A lone arginine, on a loop just past the end of a helix, is the most distinctive feature of this site. Around it the surface is mostly greasy or acidic: one face of a helix near the start of the chain, a tyrosine, a methionine and an isoleucine on another helix, and a strand edge rich in glutamate. A binder here has to cover the greasy part and answer the charges. The target is a DUF6998 domain-containing protein from Pseudomonadota, and the sequence shown may be one domain of it. All structures and outcomes below are computed, not measured, so every effect on binding is a prediction read from models.

Target sequence: MALSQVQIIQSLAEALSWFEKELNWGVPQAELRHLSGRIGELYAAMITRGQMALAVNQHGYDVVSADGERISVKTITTSSHVSFNLETFDQVDRVIILRLVVEENEVSIEELLDCKSADARTE

The binder is a 72-residue helical miniprotein. Its starting model has no reliable placement on the target, so its contacts cannot be read.

Starting binder: QEISAEEVERLLDAFAELAERVSGERFRTFDYRILFSAYELLSDPRALELLSESQREWVREGVDRILEYLSR

Backbone model:
Amino acid sequence: MALSQVQIIQSLAEALSWFEKELNWGVPQAELRHLSGRIGELYAAMITRGQMALAVNQHGYDVVSADGERISVKTITTSSHVSFNLETFDQVDRVIILRLVVEENEVSIEELLDCKSADARTE
Amino acid sequence: QEISAEEVERLLDAFAELAERVSGERFRTFDYRILFSAYELLSDPRALELLSESQREWVREGVDRILEYLSR
Repeated sequence: MALSQVQIIQSLAEALSWFEKELNWGVPQAELRHLSGRIGELYAAMITRGQMALAVNQHGYDVVSADGERISVKTITTSSHVSFNLETFDQVDRVIILRLVVEENEVSIEELLDCKSADARTE
Repeated sequence: QEISAEEVERLLDAFAELAERVSGERFRTFDYRILFSAYELLSDPRALELLSESQREWVREGVDRILEYLSR
């Protein structure tokens, strides 16, 4: 399903608000990994003027940019490492790694990496 | 349901503040809500009628600048 840019930004704002609500209820950040992943995907779609990947169980990438780049999005909160599935990484053109920064239950997004998949592979 | 001229003015003020911070700080949840509202102004025919042509251009340029900053 294709979303307009307005709908992507709306969804991002709503997901962030939900994340903060869960934190205010005392839910640990680690238990919100599904939501943080969705936030990262929406953010990447916003900044690349792109779309969420359409198919359930899409292999290797999460977002397609306006230029057609297949983007793998990894979103962390407290972890210091990110892993990629080598079986599907050949289907990825670009990697974006984001961190949700939480200070006093207020959330912001920090971009840790945005590069071609070939460059991400050398690390 | 209906956006008023007063609401547009407040939004433009909030948007101006956001645009001034674009180079210095990470965006918080509230900042993304402001960005969404600015986009909505450009998409809503009734809201567009409350903006002058220069205001429409200013908002459009500001949104583009913010997104370019975020995307690096």

The arginine is the target's R49. The first variant carries one substitution, R33F, on the binder's helix 2. What R33 touches is unknown, since the starting pose is unreliable. The variant is predicted to stabilize the complex strongly and becomes the baseline. F33 now packs against the target's A13, E14 and S17, probably because an aromatic ring covers this helix surface better than a long charged chain.

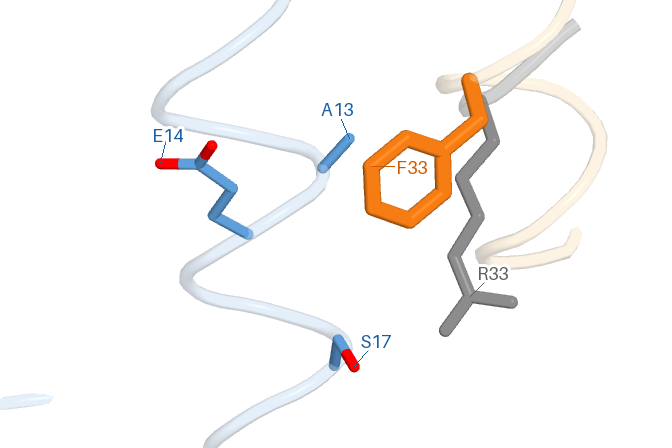
Close-up of the binder's R33F, with the old side chain in gray, the new one in orange, and the target's A13, E14 and S17 in blue. The close-ups each come from a single predicted structure, whose polar contacts are dashed; only those that persist from model to model count as bonds in the text.

The next variant combines Y32L and L70M. In the baseline, Y32 on helix 2 packs among the target's L12, A13, L16, Y43 and M46, while L70 on helix 4 hydrogen-bonds to Y43 through its backbone. Together the substitutions are predicted to destabilize the complex severely, and the baseline stands. The model no longer places the binder reliably. Leucine has no ring to fill the space between the two target helices, a likely part of the loss, though L70M may contribute.

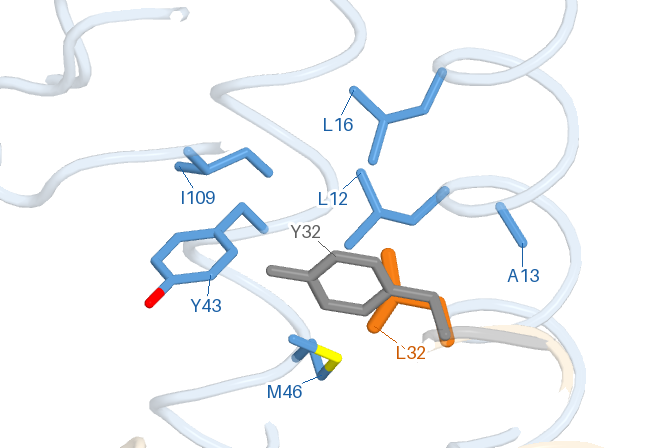
Close-up of the binder's Y32L, with the target's L12, A13, L16, Y43, M46 and I109.

E40I, D64Y and L70A come next. E40, on helix 2, only grazes the target's V6; D64, on helix 4, forms a salt bridge with R49; L70 keeps its backbone hydrogen bond to Y43. A severe destabilization of the complex is predicted, so the baseline is unchanged. The pose is again unreliable. D64Y removes the negative charge that pairs with R49, which plausibly hurts, but the three effects cannot be separated.

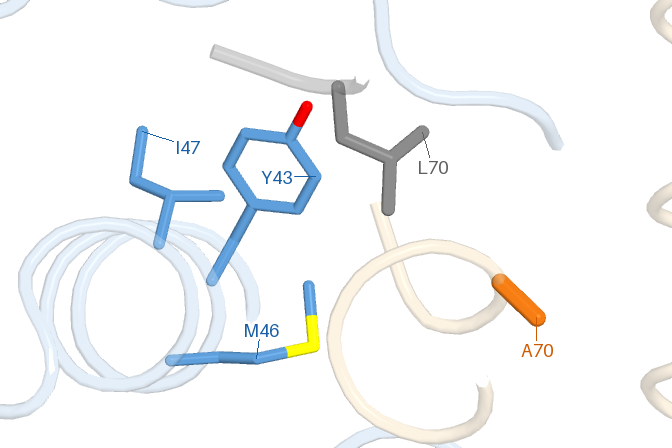
Close-up of the binder's L70A, the variant laid onto the earlier design's pose, with the target's Y43, M46 and I47.

Y32L returns, now with L70Y. The residues replaced are the same: the tyrosine packed between the target's helices, and the leucine whose backbone bonds to Y43. This variant, too, is predicted to destabilize the complex severely, and is set aside. No dependable contacts remain to read. Y32L has now failed with two different partners, which fits a need for a ring at 32 without proving it.

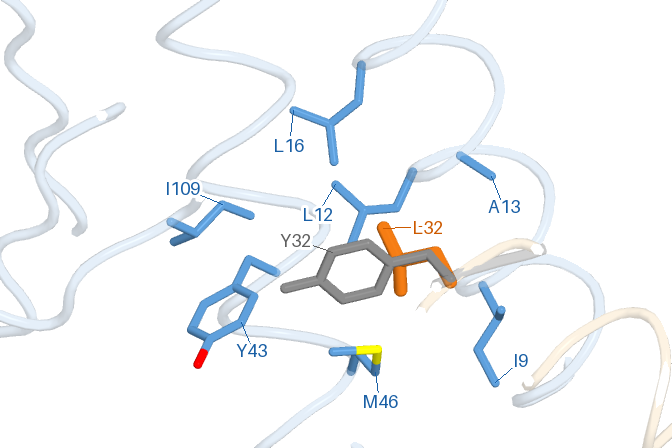
Close-up of the binder's Y32L, with the target's I9, L12, A13, L16, Y43, M46 and I109.

Another variant pairs Y39D on helix 2 with E68D on helix 4. Y39 packs on the target's Q5, V6 and I9; E68 has no lasting contact. The pair is predicted to stabilize the complex, and both substitutions enter the baseline. D39 hydrogen-bonds to Q5 and still packs on V6, while D68 forms a salt bridge with R49. E40 now packs on V6, and the backbone of D64 hydrogen-bonds to R49. The added charge pairing at R49 is a reasonable explanation, but neither substitution is tested alone.

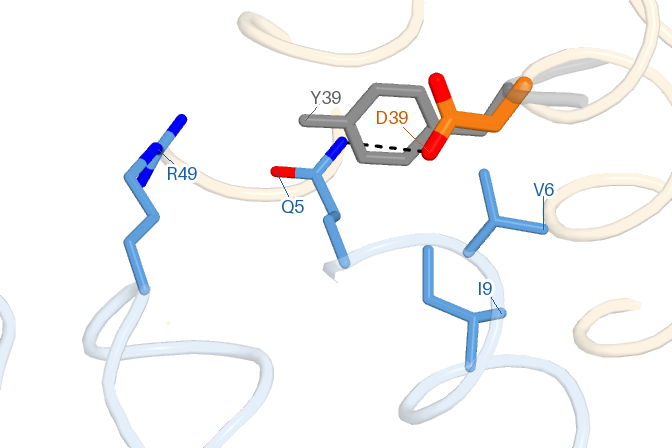
Close-up of the binder's Y39D, with the target's Q5, V6, I9 and R49.

Now E40M, L70I and S71H are made together. E40 packs on V6, L70 lightly touches Y43, M46, I47 and E111, and S71, also on helix 4, packs on I47. The complex is predicted to be destabilized severely, and the baseline holds. M40 only skims V6, I70 packs on I47, and H71 keeps I47 while hydrogen-bonding to the target's R94 and D114. Y32 loses its packing on Y43. That loss may matter, but the contacts do not show which substitution causes it.

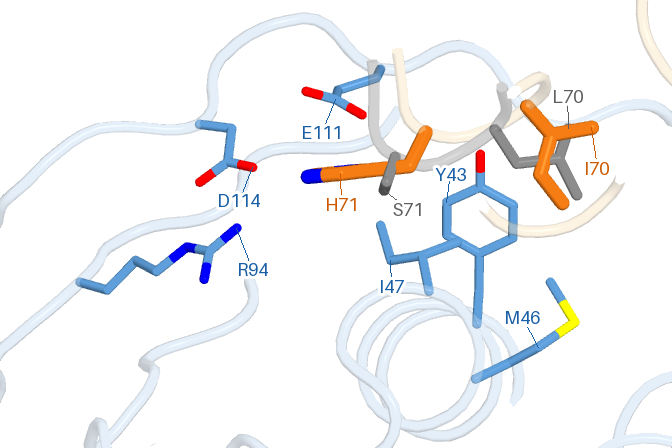
Close-up of the binder's S71H and L70I, with the target's Y43, M46, I47, R94, E111 and D114.

F27V, R28L and L67M follow. F27 and R28 sit in the loop before helix 2, where F27 brushes V107 and S108 and R28 brushes E106 and V107. L67, on helix 4, packs on M46 and R49. Predicted to destabilize the complex severely, this variant is not carried forward. Its pose cannot be trusted. R28L gives up a positive charge beside the acidic E106, a possible contribution among three.

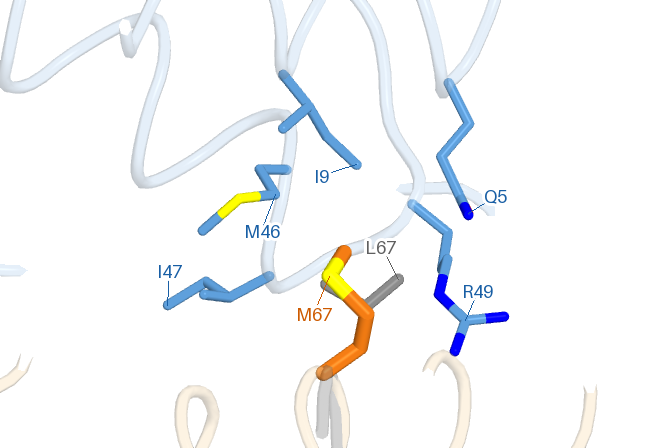
Close-up of the binder's L67M, with the target's Q5, I9, M46, I47 and R49.

The next set is Y32M, D68Q and R72S. Y32 holds its place between the target's helices, D68 has its salt bridge with R49, and R72, at the binder's end, packs on and pairs with E111. The prediction is a severe destabilization, so the baseline remains. No reliable interface survives. The set removes a ring and two charges that were in use, and any of these losses could be to blame.

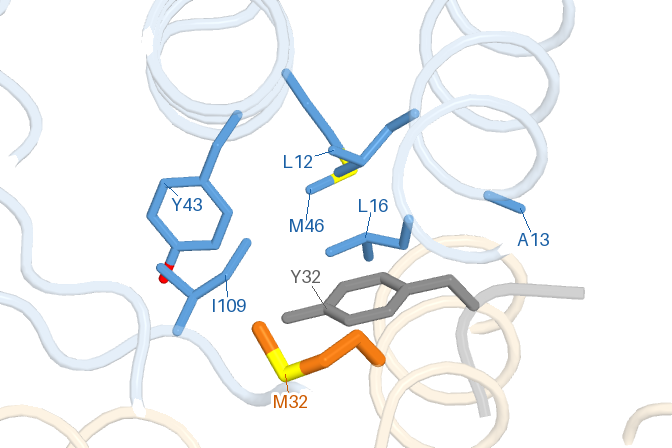
Close-up of the binder's Y32M, with the target's L12, A13, L16, Y43, M46 and I109.

Y32R, L67Y and S71E are tried together, replacing the packed tyrosine, the leucine on M46 and R49, and the serine on I47. This variant is also predicted to destabilize the complex severely, and the baseline stays put. The model gives no trustworthy pose. An arginine at 32 puts a charge against largely greasy neighbors, a likely cost, though the other two changes may add to it.

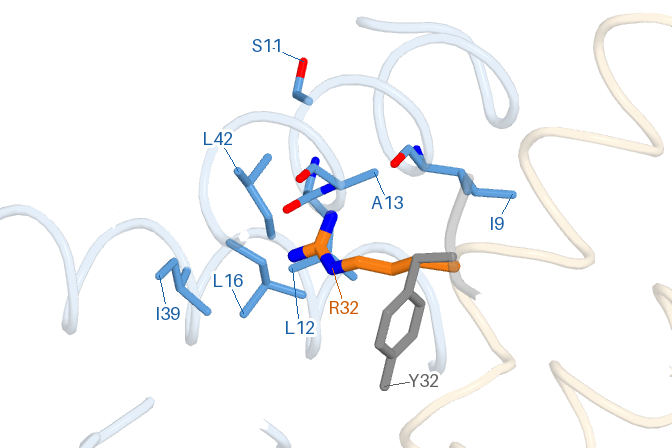
Close-up of the binder's Y32R, the variant laid onto the earlier design's pose, with the target's I9, S11, L12, A13, L16, I39 and L42.

F27Y is paired with V63L. F27 grazes V107 and S108 from its loop, and V63, on helix 4, grazes Q5. The variant is predicted to destabilize the complex, plainly but not drastically, and is dropped. Y27 adds only a light touch on I109, and L63 has no lasting contact. D39 loses its hydrogen bond to Q5 and E40 its packing on V6, so the fit near Q5 and V6 seems to loosen; which substitution is responsible stays open.

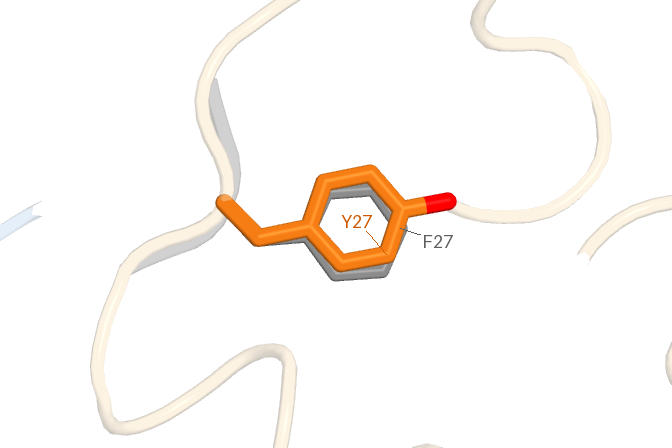
Close-up of the binder's F27Y, where no target residue is close enough to be drawn.

D64W, D68K and L70M all fall on helix 4. D64 meets R49 through both its backbone and its charged side chain, D68 forms a second salt bridge there, and L70 makes light contacts around Y43 and M46. Severe destabilization is predicted, and the baseline is kept. The pose is no longer dependable. Losing both acids, with a lysine placed near an arginine, would be expected to cause repulsion.

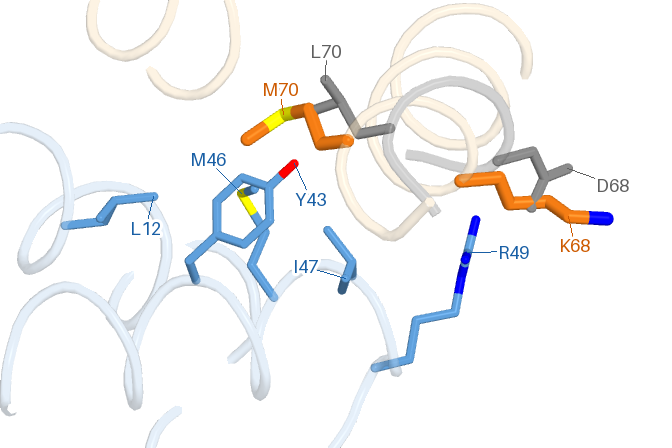
Close-up of the binder's L70M and D68K, the variant laid onto the earlier design's pose, with the target's L12, Y43, M46, I47 and R49.

Y32H and L67M come as a pair, replacing the tyrosine between the helices and the leucine on M46 and R49. The complex is predicted to be severely destabilized, so neither is adopted. Again no reliable pose results. Histidine has a ring, but a smaller and more polar one, perhaps a poor match for this greasy space.

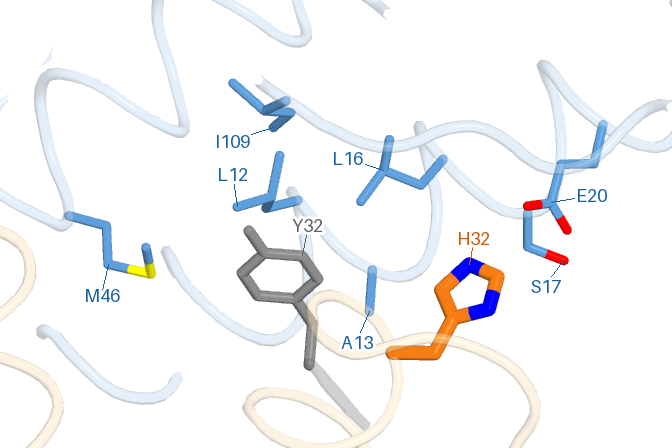
Close-up of the binder's Y32H, with the target's L12, A13, L16, S17, E20, M46 and I109.

L18V, F27L and R28K are next. L18, on helix 1, has no lasting target contact; F27 and R28 make their light loop contacts. This variant is predicted to stabilize the complex, and all three substitutions join the baseline. V18 still has no lasting contact, and L27 adds a slight touch on I109. K28 packs on E106 and S108 and forms a salt bridge with E106, the clearest gain, though the credit is shared.

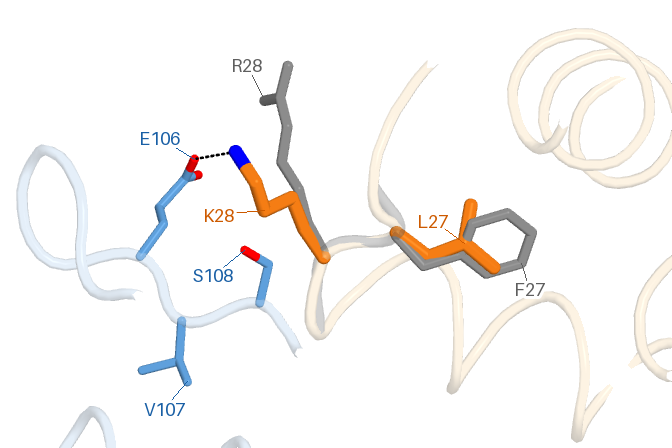
Close-up of the binder's R28K and F27L, with the target's E106, V107 and S108.

E2P and F36G follow. E2, near the binder's start, has no lasting contact, while F36, on helix 2, packs on V6, I9 and Q10. The pair is predicted to stabilize the complex and is carried forward. P2 touches nothing steadily, G36 only skims the residues F36 covered, and E40 gains a hydrogen bond to Q10. Giving up a packed ring is not an obvious improvement, and the contacts do not fully explain it.

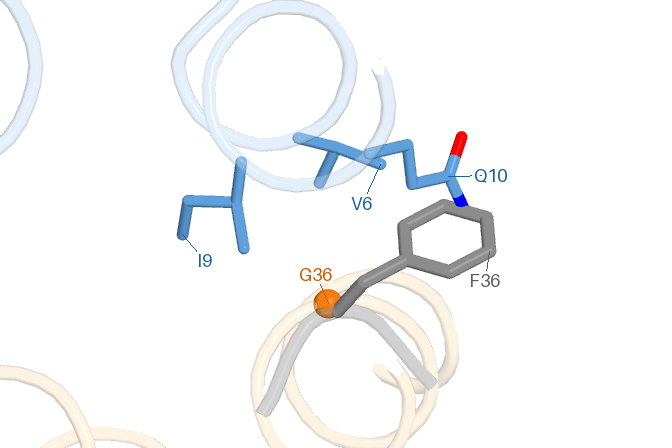
Close-up of the binder's F36G, with the target's V6, I9 and Q10.

Then R26Y, F33M and L67H. R26, in the loop, packs on V101, S108 and E110 and hydrogen-bonds to S108; F33 covers A13, E14 and S17; L67 packs on M46 and R49. The variant is predicted to destabilize the complex severely, leaving the baseline as it was. No confident contacts remain. R26Y removes a positive charge near E110, one plausible cause among three.

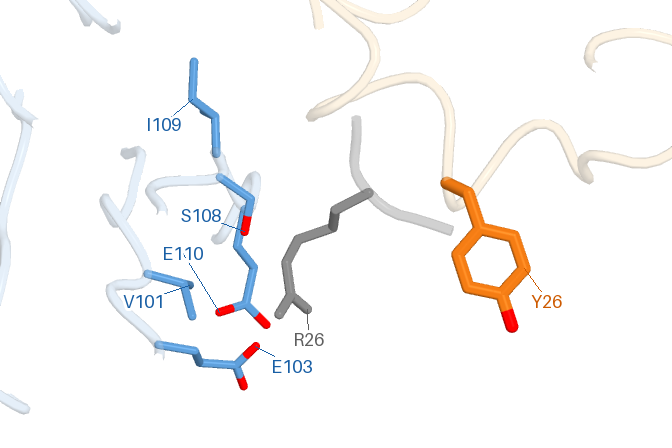
Close-up of the binder's R26Y, the variant laid onto the earlier design's pose, with the target's V101, E103, S108, I109 and E110.

E40D is combined with L67Y. E40 packs on V6 and hydrogen-bonds to Q10, and L67 keeps its place on M46 and R49. Severe destabilization is the prediction, and the baseline persists. D40 keeps V6 but loses Q10, and Y67 shifts to Q5 and I9. D39 loses Q5, and the backbone of D64 loses R49. The bulkier, more polar tyrosine may disturb the packing, but E40D is not ruled out.

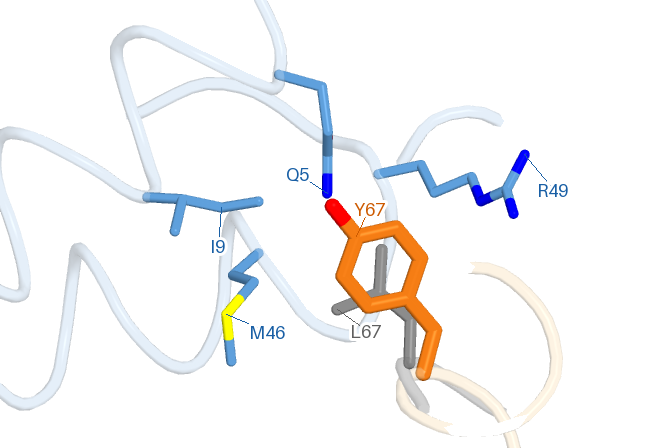
Close-up of the binder's L67Y, with the target's Q5, I9, M46 and R49.

Y32F and F33Y effectively swap neighboring side chains on helix 2. Y32 packs between the target's helices, F33 on A13, E14 and S17. The complex is predicted to be about as stable as before, so the baseline is retained. F32 keeps every contact of Y32, and Y33 keeps those of F33 while adding a hydrogen bond to E14. The hydroxyl at 32 appears dispensable, unless the two changes offset each other.

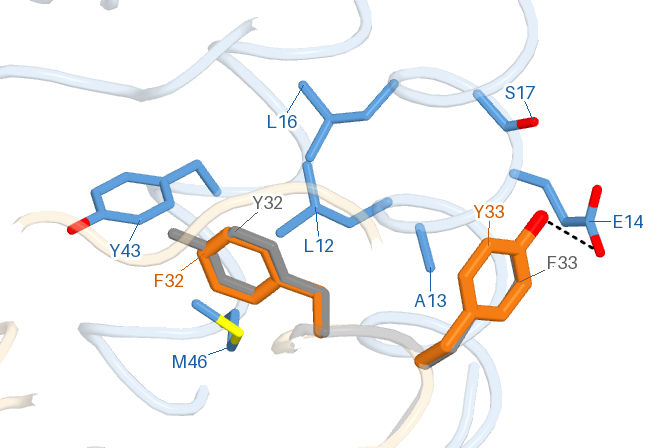
Close-up of the binder's Y32F and F33Y, with the target's L12, A13, E14, L16, S17, Y43 and M46.

S23K, E40A and S71A are made together. S23, on helix 1, has no lasting contact, E40 packs on V6 and hydrogen-bonds to Q10, and S71 packs on I47. The variant is predicted to stabilize the complex, and it replaces the baseline. K23 still makes no lasting contact, A40 keeps V6 without the bond to Q10, and A71 only skims I47 and E111. Contacts are lost rather than gained, so they do not explain the improvement.

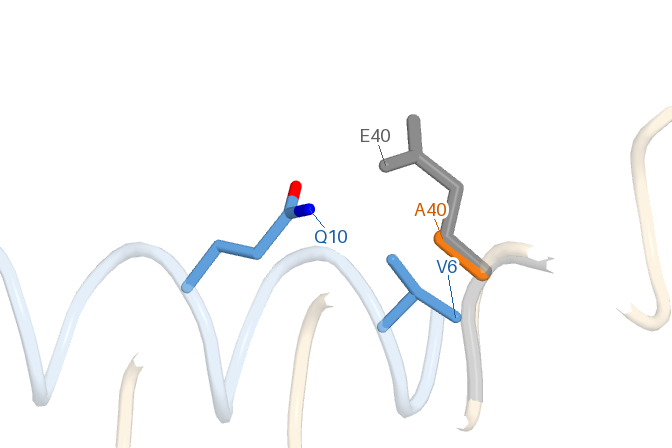
Close-up of the binder's E40A, with the target's V6 and Q10.

This variant is the best design overall, predicted to bind far better than the start, with a confidently modelled interface.

Final binder: QPISAEEVERLLDAFAEVAERVKGERLKTFDYFILGSADALLSDPRALELLSESQREWVREGVDRILDYLAR

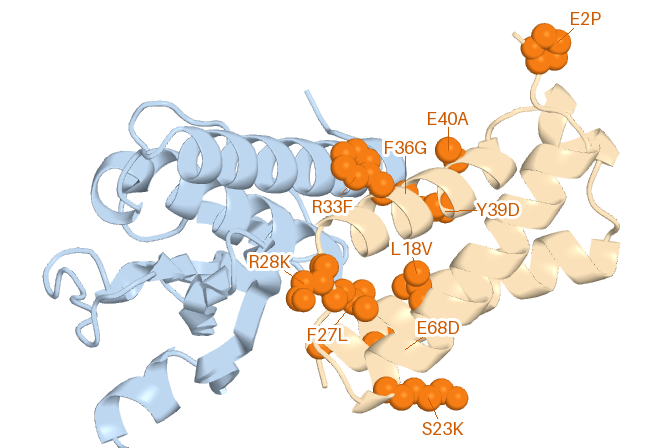
The whole final complex, with the target in pale blue, the binder in pale orange, and the side chains that differ from the start as orange spheres.

The predictions favor a binder that lays helix 2 across the target's helices and sets acids on helix 4 against R49. Position 32 wants a large, greasy ring: phenylalanine holds where leucine, methionine, arginine and histidine fail, although always in company. Position 33 also favors an aromatic, and R33F is the only substitution tested alone. At 67, leucine is the safest choice, since methionine, tyrosine and histidine all appear only in losing variants. L70 is likewise best left alone. Positions 64 and 68 call for aspartate facing R49; a neutral or positive replacement there is best avoided. Near the glutamates of the strand edge, positive charge suits 26 and 28, with lysine at 28 in the final design. D39 offers a polar partner for Q5. Small residues are accepted at 36, 40 and 71, where bulk is not clearly rewarded. Because most substitutions came in groups, these remain preferences of the models, to be tested singly.